Side-chain swaps in a nanobody against alpha-fetoprotein

A helical valine, offering a small nonpolar surface to the binder's loops, marked this site on the albumin domain of human alpha-fetoprotein. All structures and binding effects described here were computed, and only experiments could confirm them.

Target sequence: KELRESSLLNQHACAVMKNFGTRTFQAITVTKLSQKFTKVNFTEIQKLVLDVAHVHEHCCRGDVLDCLQDGEKIMSYICSQQDTLSNKITECCKLTTLERGQCIIHAENDEKPEGLSPNLNRFLGDRDFNQFSSGEKNIFLASFVHEYSRRHPQLAVSVILRVAKGYQELLEKCFQTENPLECQDKGEEELQ

Starting nanobody: EVQLVESGGRLVRTGGSLRLSCAASGRTSSNDVIGWFRQAPGKEREVVAAIKWRGGRTWHADFVKGRFTISRDNAKNTVYLQMNSLKPEDTAVYYCAALVYDPKYGILWIYWGQGTQVTVSS

This is the structural model for those sequences.
Amino acid sequence: KELRESSLLNQHACAVMKNFGTRTFQAITVTKLSQKFTKVNFTEIQKLVLDVAHVHEHCCRGDVLDCLQDGEKIMSYICSQQDTLSNKITECCKLTTLERGQCIIHAENDEKPEGLSPNLNRFLGDRDFNQFSSGEKNIFLASFVHEYSRRHPQLAVSVILRVAKGYQELLEKCFQTENPLECQDKGEEELQ
Amino acid sequence: EVQLVESGGRLVRTGGSLRLSCAASGRTSSNDVIGWFRQAPGKEREVVAAIKWRGGRTWHADFVKGRFTISRDNAKNTVYLQMNSLKPEDTAVYYCAALVYDPKYGILWIYWGQGTQVTVSS
């Protein structure tokens, strides 16, 4: 009998959830999945993010059977949709449960879609961000992270999240001024 | 430390039945899971079935549902895999494994047994 180190979980993921909370984990996950599957729309990414978060909650609590079952469901779904998600995971999807997830996690990110602008000018438009409910702010910022991430699959996650925080602060500032659109144009240029 | 010893693998005819045994010793917690995995020649190792050490909750892979059943005998610290309606494609080395949750690191460890050969002839 031989002990073999193998992890069904990323140790970092559980530490992130424990130390920084589920919201921070989800923000990281939106970024990573949007960079990995650059051709996928926000609605589909958000669904995957929620499923990934639920699996990690079970795994990090030690609910090992639920972790195994739910993890297999997510990876089977991803592999059943590989033609629309990414051509970089084909070889991973030939692997078994123990290896398939790790293979997909470490697979190359998909390329930025052709014709997609690297910048998100006036993403919010005329809407007053300071009048959004907390839930509306969260959804909007997640959609910004998604669109920015898929345009920048090569950037570090920390860089993308810093840009997202800067954008949030910019919007909060700009909708206290007399000319919010001009404020946004200037501030967005500086973020870039 | 968990120690696992498989037994029961042998040659059987198509349509036959076989029961594999996995004697588990050492320290286990209520959340630990014992599973059966298999590896056919030239293929990757795959999970067949799993059982929670306490409570008896089970899981079976789709390709064995209705044919294989995992169970345990707590008095003997033994997990079984009952394999019915065997097919040549079930030929593989079958491994018992403990999936152990480490709450300190939030990580699952896999402790492998030595394996037992099952061969299904036509």

That valine, target Val64, met binder Val33 in CDR1 and Leu99 and Leu108 in CDR3. From CDR2, Arg57 formed a salt bridge with target Asp66, while Trp59 lay against target Leu65 and Gln69. Framework Phe37 covered target Leu98. Each mutant was made from, and compared with, the best nanobody so far, called the working design.

The first mutant changed valine 33 to alanine, isoleucine 107 to threonine and tryptophan 109 to leucine. It was a better predicted binder and became the working design. Ala33 drew back from target Val64, but Thr107 and Leu109, at CDR3 positions that had contributed little, both met target Glu5. Binder Leu108 gained a backbone hydrogen bond with target Ser6, while binder Tyr101 lost its bond to target Cys60. CDR3 may have settled more closely along the target's strand, though no single swap could be credited.

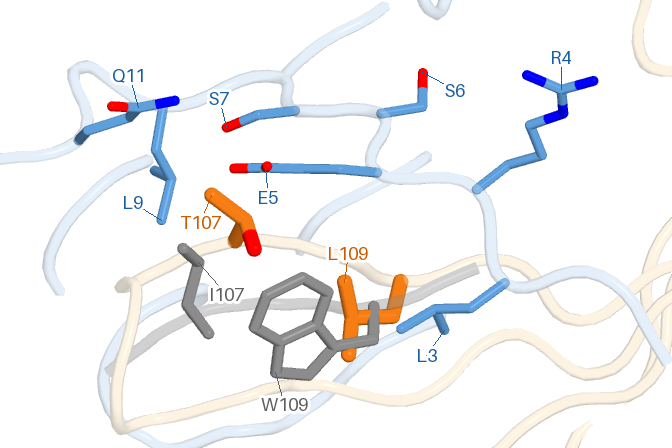
Tryptophan 109 to leucine and isoleucine 107 to threonine are shown near target Leu3, Glu5 and Ser6, with old side chains gray, new ones orange and target residues blue. Here and below, any dashes link polar atoms that lie close in one sampled model; only those that persist from model to model count as bonds in the text.

Swapping tyrosine 101 to phenylalanine reduced predicted binding. The tyrosine, in CDR3, had rested on target Cys59 and Gly62. Only a hydroxyl was removed, but the mutant could not be placed reliably on the target, so contacts offered no explanation.

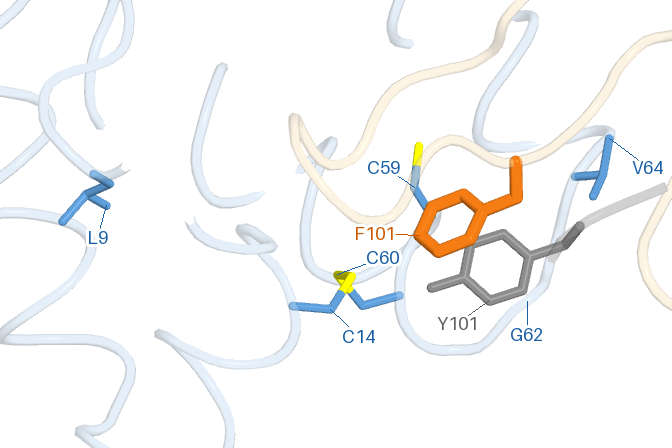
Tyrosine 101 to phenylalanine is shown with target Cys59, Cys60 and Gly62.

With tyrosine 101 to leucine, the nanobody came out behind in the prediction. Leucine kept target Cys59 and Gly62 and added Asp63, Val64 and Cys67, but binder Asn31 left target Gly62 and binder Trp59 left target Leu65. The branched side chain may have fitted locally at the expense of the other loops.

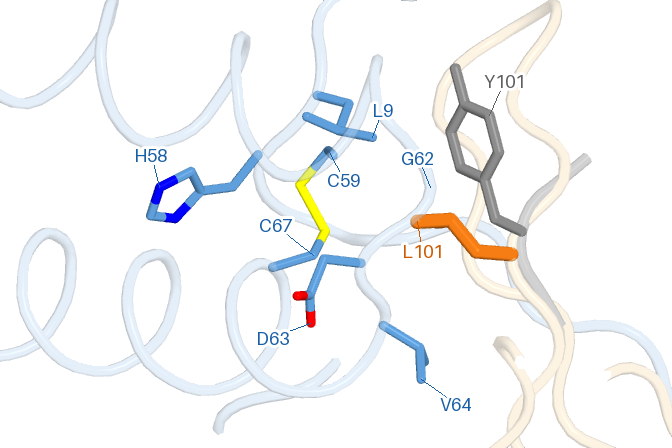
Tyrosine 101 to leucine appears among target Cys59, Gly62, Asp63, Val64 and Cys67.

The next mutant combined tyrosine 101 to phenylalanine, glycine 106 to isoleucine and isoleucine 110 to valine. Predicted binding was essentially unchanged, and the working design stayed. Within CDR3, Ile106 reached target Cys14 and bonded through its backbone to target Gln11, while Val110 touched target Arg4 without the earlier backbone bond. Phe101 traded target Cys59 for Leu9. Gains and losses plausibly cancelled.

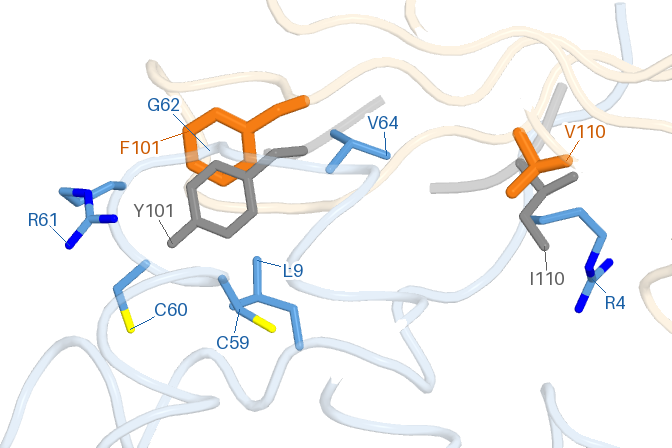
Tyrosine 101 to phenylalanine and isoleucine 110 to valine are drawn with target Arg4, Leu9 and Gly62.

Changing arginine 54 to serine, tyrosine 105 to arginine, glycine 106 to isoleucine and isoleucine 110 to valine improved predicted binding, and all four swaps were kept. Ile106 laid a nonpolar side chain against target Cys14, which glycine had only grazed. Arg105 bonded to target Gln11 through its backbone, so that contact did not call for a positive charge. Val110 preserved the backbone pairing with target Arg4, and Ser54 in CDR2, like the arginine before it, had no lasting partner. Binder Tyr101 also regained its bond to target Cys60. A better seated CDR3 was the likely reason, with the credit undivided.

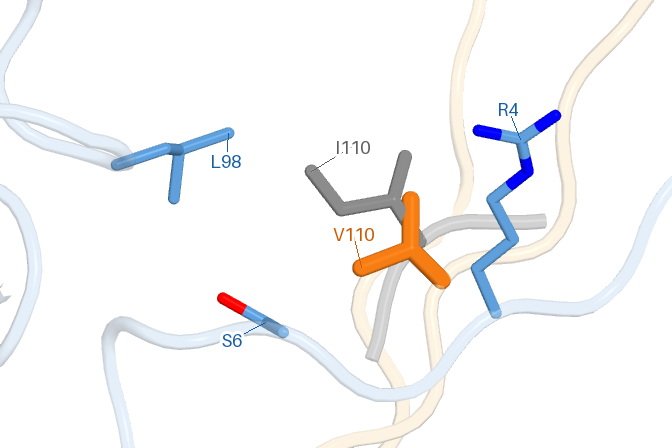
Isoleucine 110 to valine is shown beside target Arg4, Ser6 and Leu98.

Serine 30 to aspartate, lysine 52 to asparagine and lysine 104 to glutamine together came out about level in the prediction and were not adopted. Binder positions 30 and 104 stayed clear of the target, and position 52 only brushed target Leu65 before and after. New CDR1 contacts with target Val64 brought no evident benefit.

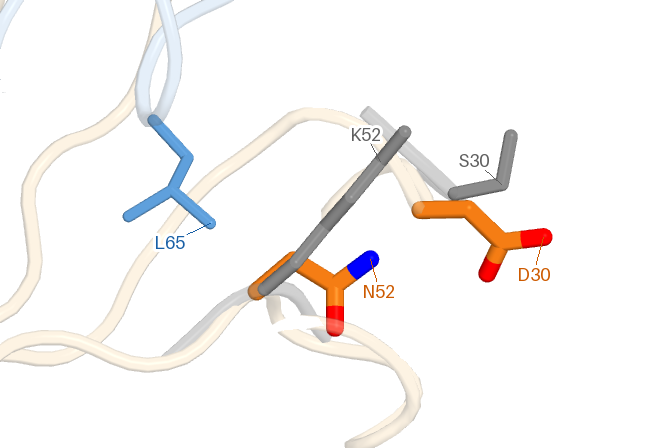
Lysine 52 to asparagine and serine 30 to aspartate are shown with target Leu65.

A mutant carrying tryptophan 59 to asparagine, leucine 99 to tyrosine and tyrosine 111 to tryptophan was a far poorer predicted binder. Trp59 had spanned target Leu65, Gln69 and Glu72, Leu99 had met target Val64, and Tyr111 had covered target Leu3. No dependable model of the new complex emerged. Losing a broad ring over the helix, or crowding CDR3 with larger ones, could each have been responsible.

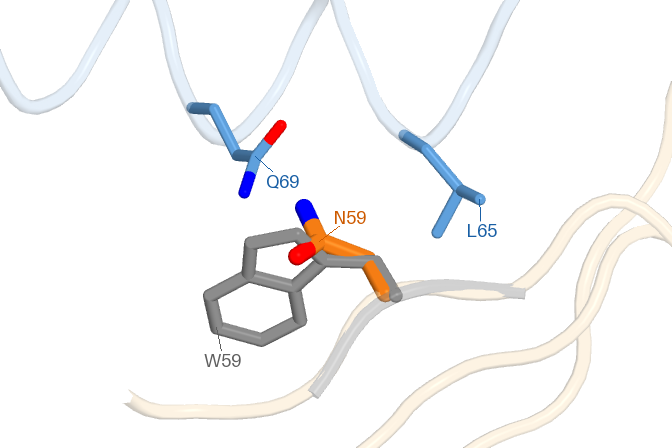
Tryptophan 59 to asparagine is drawn near target Leu65 and Gln69, with the old binder laid onto the new pose.

Swapping glycine 55 to aspartate, threonine 107 to valine and valine 110 to alanine probably reduced predicted binding. The nanobody shifted: position 110 paired its backbone with target Lys1 instead of Arg4, Val107 met target Glu2, and binder Phe37 moved from target Leu98 to Leu3. Position 55 remained out of contact. Backbone bonds can form in more than one register, so the bulk of Val110 may have helped select the original alignment.

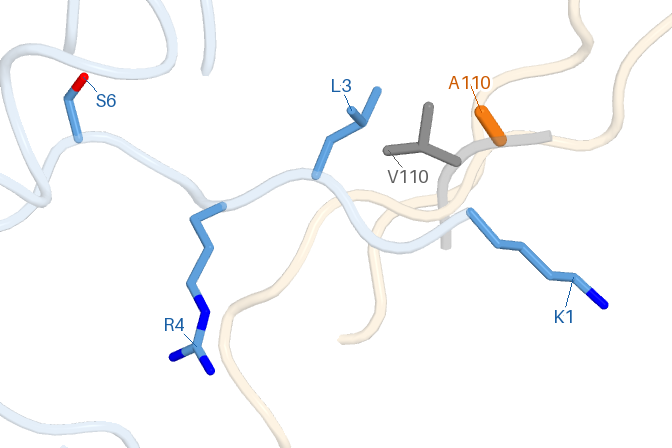
Valine 110 to alanine appears with target Lys1, Leu3, Arg4 and Ser6.

Leucine 99 to isoleucine, tyrosine 101 to phenylalanine and leucine 108 to methionine gave a poorer predicted binder. Ile99 still met target Val64. Phe101 kept target Gly62 but lost Leu9, Arg61 and the hydrogen bond to Cys60. Met108 retained the backbone bond with target Ser6, yet gave up packing against Ser6 and Leu9 while reaching Cys67. A looser fit around target Leu9 may have cost more than new framework contacts returned.

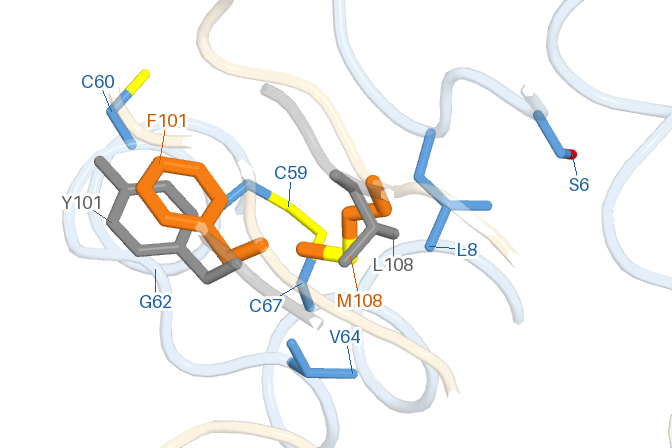
Leucine 108 to methionine and tyrosine 101 to phenylalanine are shown with target Ser6, Leu8, Gly62, Val64 and Cys67.

Another mutant joined leucine 99 to isoleucine, lysine 104 to arginine, isoleucine 106 to glutamine and threonine 107 to valine, and it came out behind in the prediction. Gln106 hydrogen-bonded to the backbone of target Cys14 and Ala15, Val107 met target Glu5, Ile99 stayed on target Val64, and position 104 remained free. However, binder Arg105 lost its bond to target Gln11, and binder Tyr101 and Leu108 lost target Leu9 and Leu8, respectively. New hydrogen bonds must repay the cost of displacing water, and these may have left too little to offset the losses.

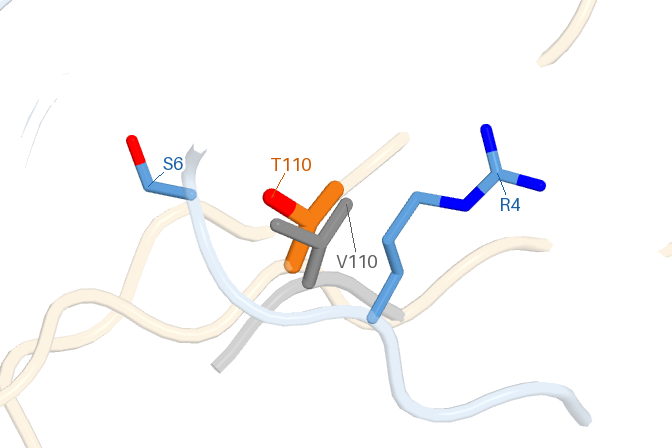
Valine 110 to threonine is shown beside target Arg4 and Ser6.



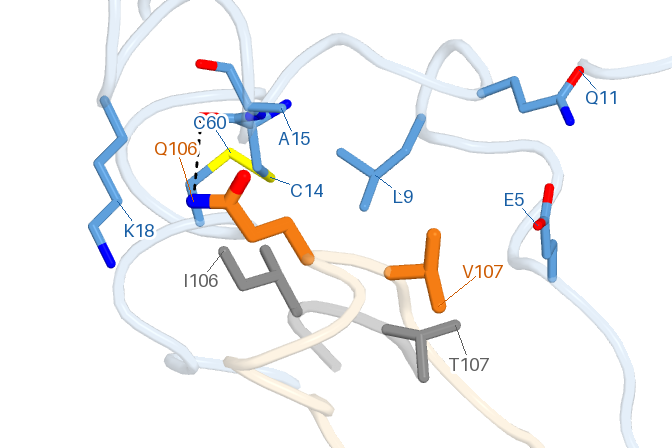
Isoleucine 106 to glutamine and threonine 107 to valine are drawn with target Glu5, Cys14, Ala15 and Lys18.

Just before that mutant, the same working design had received asparagine 31 to glutamate, tryptophan 59 to serine and valine 110 to threonine, which greatly reduced predicted binding. Asn31 had only skimmed the target around Asp63, whereas Trp59 had covered the helix and Val110 had paired with target Arg4. The mutant had no trustworthy placement. Loss of the tryptophan was again a suspect, but so were a negative charge near target Asp63 and a more polar side chain at binder position 110.

Threonine 28 to isoleucine, serine 29 to glycine and tyrosine 101 to phenylalanine produced a better predicted binder, which became the working design. Neither CDR1 position held a contact before or after. Phe101 lacked the hydroxyl to bond with target Cys60, but its ring lay against that residue and kept target Leu9, Arg61 and Gly62. These contacts did not clearly explain the gain. Because the same swap alone had fallen behind earlier, its value seemed to depend on the surrounding loops.

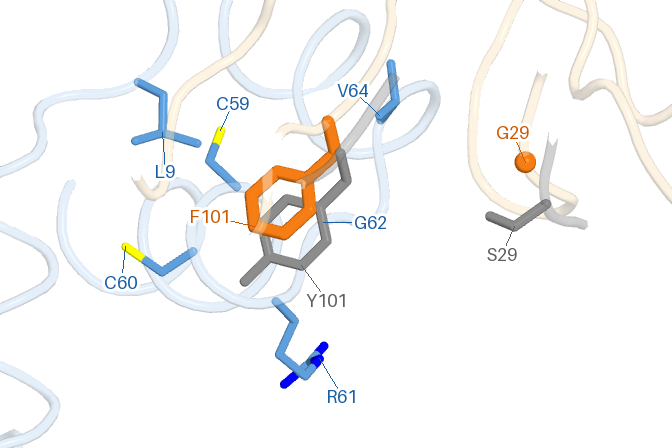
Tyrosine 101 to phenylalanine and serine 29 to glycine appear with target Leu9, Cys60, Arg61 and Gly62.

With aspartate 32 to glutamine, alanine 33 to phenylalanine and arginine 57 to leucine, the mutant came out far behind in the prediction. Asp32 had grazed target Val64, Ala33 had sat against it, and Arg57 had paired with target Asp66. The new complex was too uncertain to read. A large ring may have crowded the target valine, and leucine could not have supplied the salt bridge.

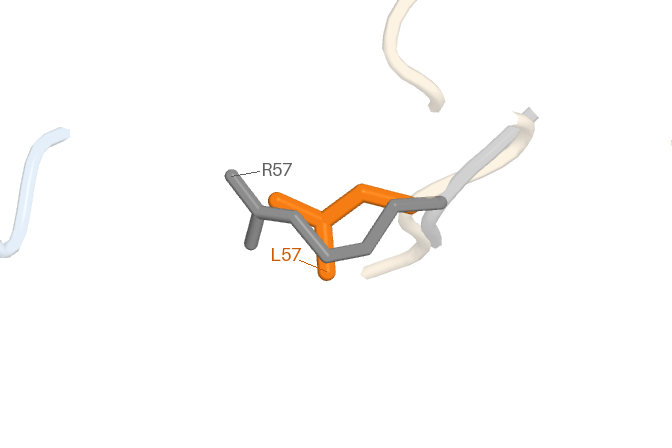
Arginine 57 to leucine is shown with the old binder laid onto the new pose and no target residue near enough to draw.

On its own, lysine 52 to asparagine slightly improved predicted binding and was carried forward. Both side chains touched target Leu65, while binder Leu99 gained target Leu68 and binder Thr107 gained target Glu5. The shorter, neutral residue may have let the loops settle a little closer, a small effect consistent with the level result when it had accompanied other swaps.

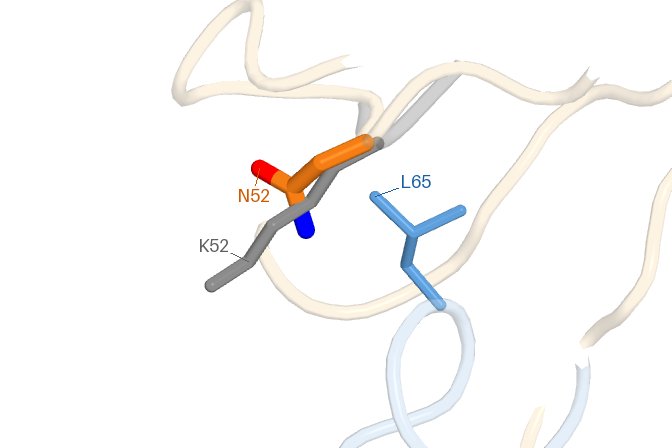
Lysine 52 to asparagine is drawn next to target Leu65.

Changing phenylalanine 101 to tyrosine, threonine 107 to valine and valine 110 to alanine made a much poorer predicted binder. Tyr101 lost target Arg61, Val107 lost target Gln11, and Ala110 paired with target Leu3 instead of Arg4, leaving Ser6 and Leu98. Binder Ala33 and Leu99 both came off target Val64. As in the earlier mutant with Val107 and Ala110, the strand pairing slipped, which may have disturbed the hold on the helix.

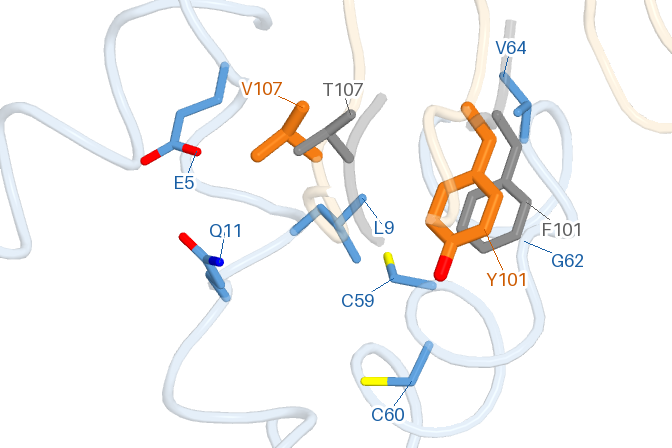
Phenylalanine 101 to tyrosine and threonine 107 to valine are shown with target Glu5, Leu9, Gln11 and Gly62.

The best design overall was the working design completed by lysine 52 to asparagine. It also carried Ile28, Gly29, Ala33, Ser54, Phe101, Arg105, Ile106, Thr107, Leu109 and Val110. It was a far better predicted binder than the starting nanobody, with an interface modelled at moderate confidence.

Final sequence: EVQLVESGGRLVRTGGSLRLSCAASGRIGSNDAIGWFRQAPGKEREVVAAINWSGGRTWHADFVKGRFTISRDNAKNTVYLQMNSLKPEDTAVYYCAALVFDPKRITLLVYWGQGTQVTVSS

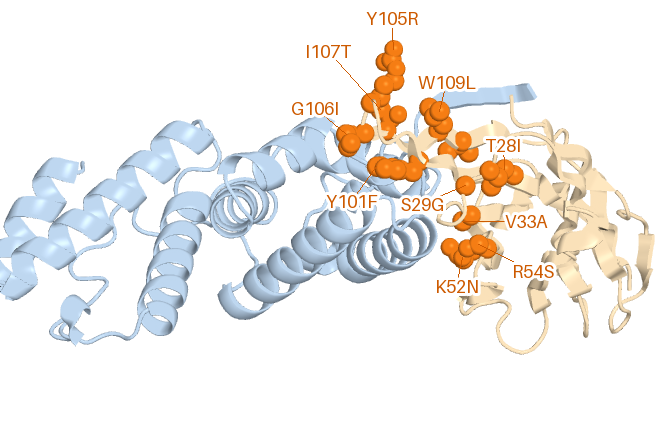
The whole final complex is shown with the target pale blue, the binder pale orange and side chains that differ from the start as orange spheres.

The predictions favored a binder that held the target's opening strand and its helix together. Along the strand, binder Leu108 and Val110 paired their backbones with target Ser6 and Arg4 and supplied medium-sized nonpolar side chains, supported by Thr107 and Leu109 at target Glu5 and Ile106 at target Cys14. Around target Val64, the favored binder had a small residue at 33, leucine at 99 and an aromatic ring at 101, with the choice of tyrosine or phenylalanine depending on context. In CDR2, it kept Arg57 opposite target Asp66 and the broad Trp59 across the helix, with a slight preference for asparagine at 52.

The predictions went against mutants that replaced binder Trp59 with a small polar residue, put a large ring at 33 or 99, removed Arg57, or combined Val107 with Ala110, although each of these warnings came from grouped swaps. Extra local contacts tended not to help when the established ones gave way.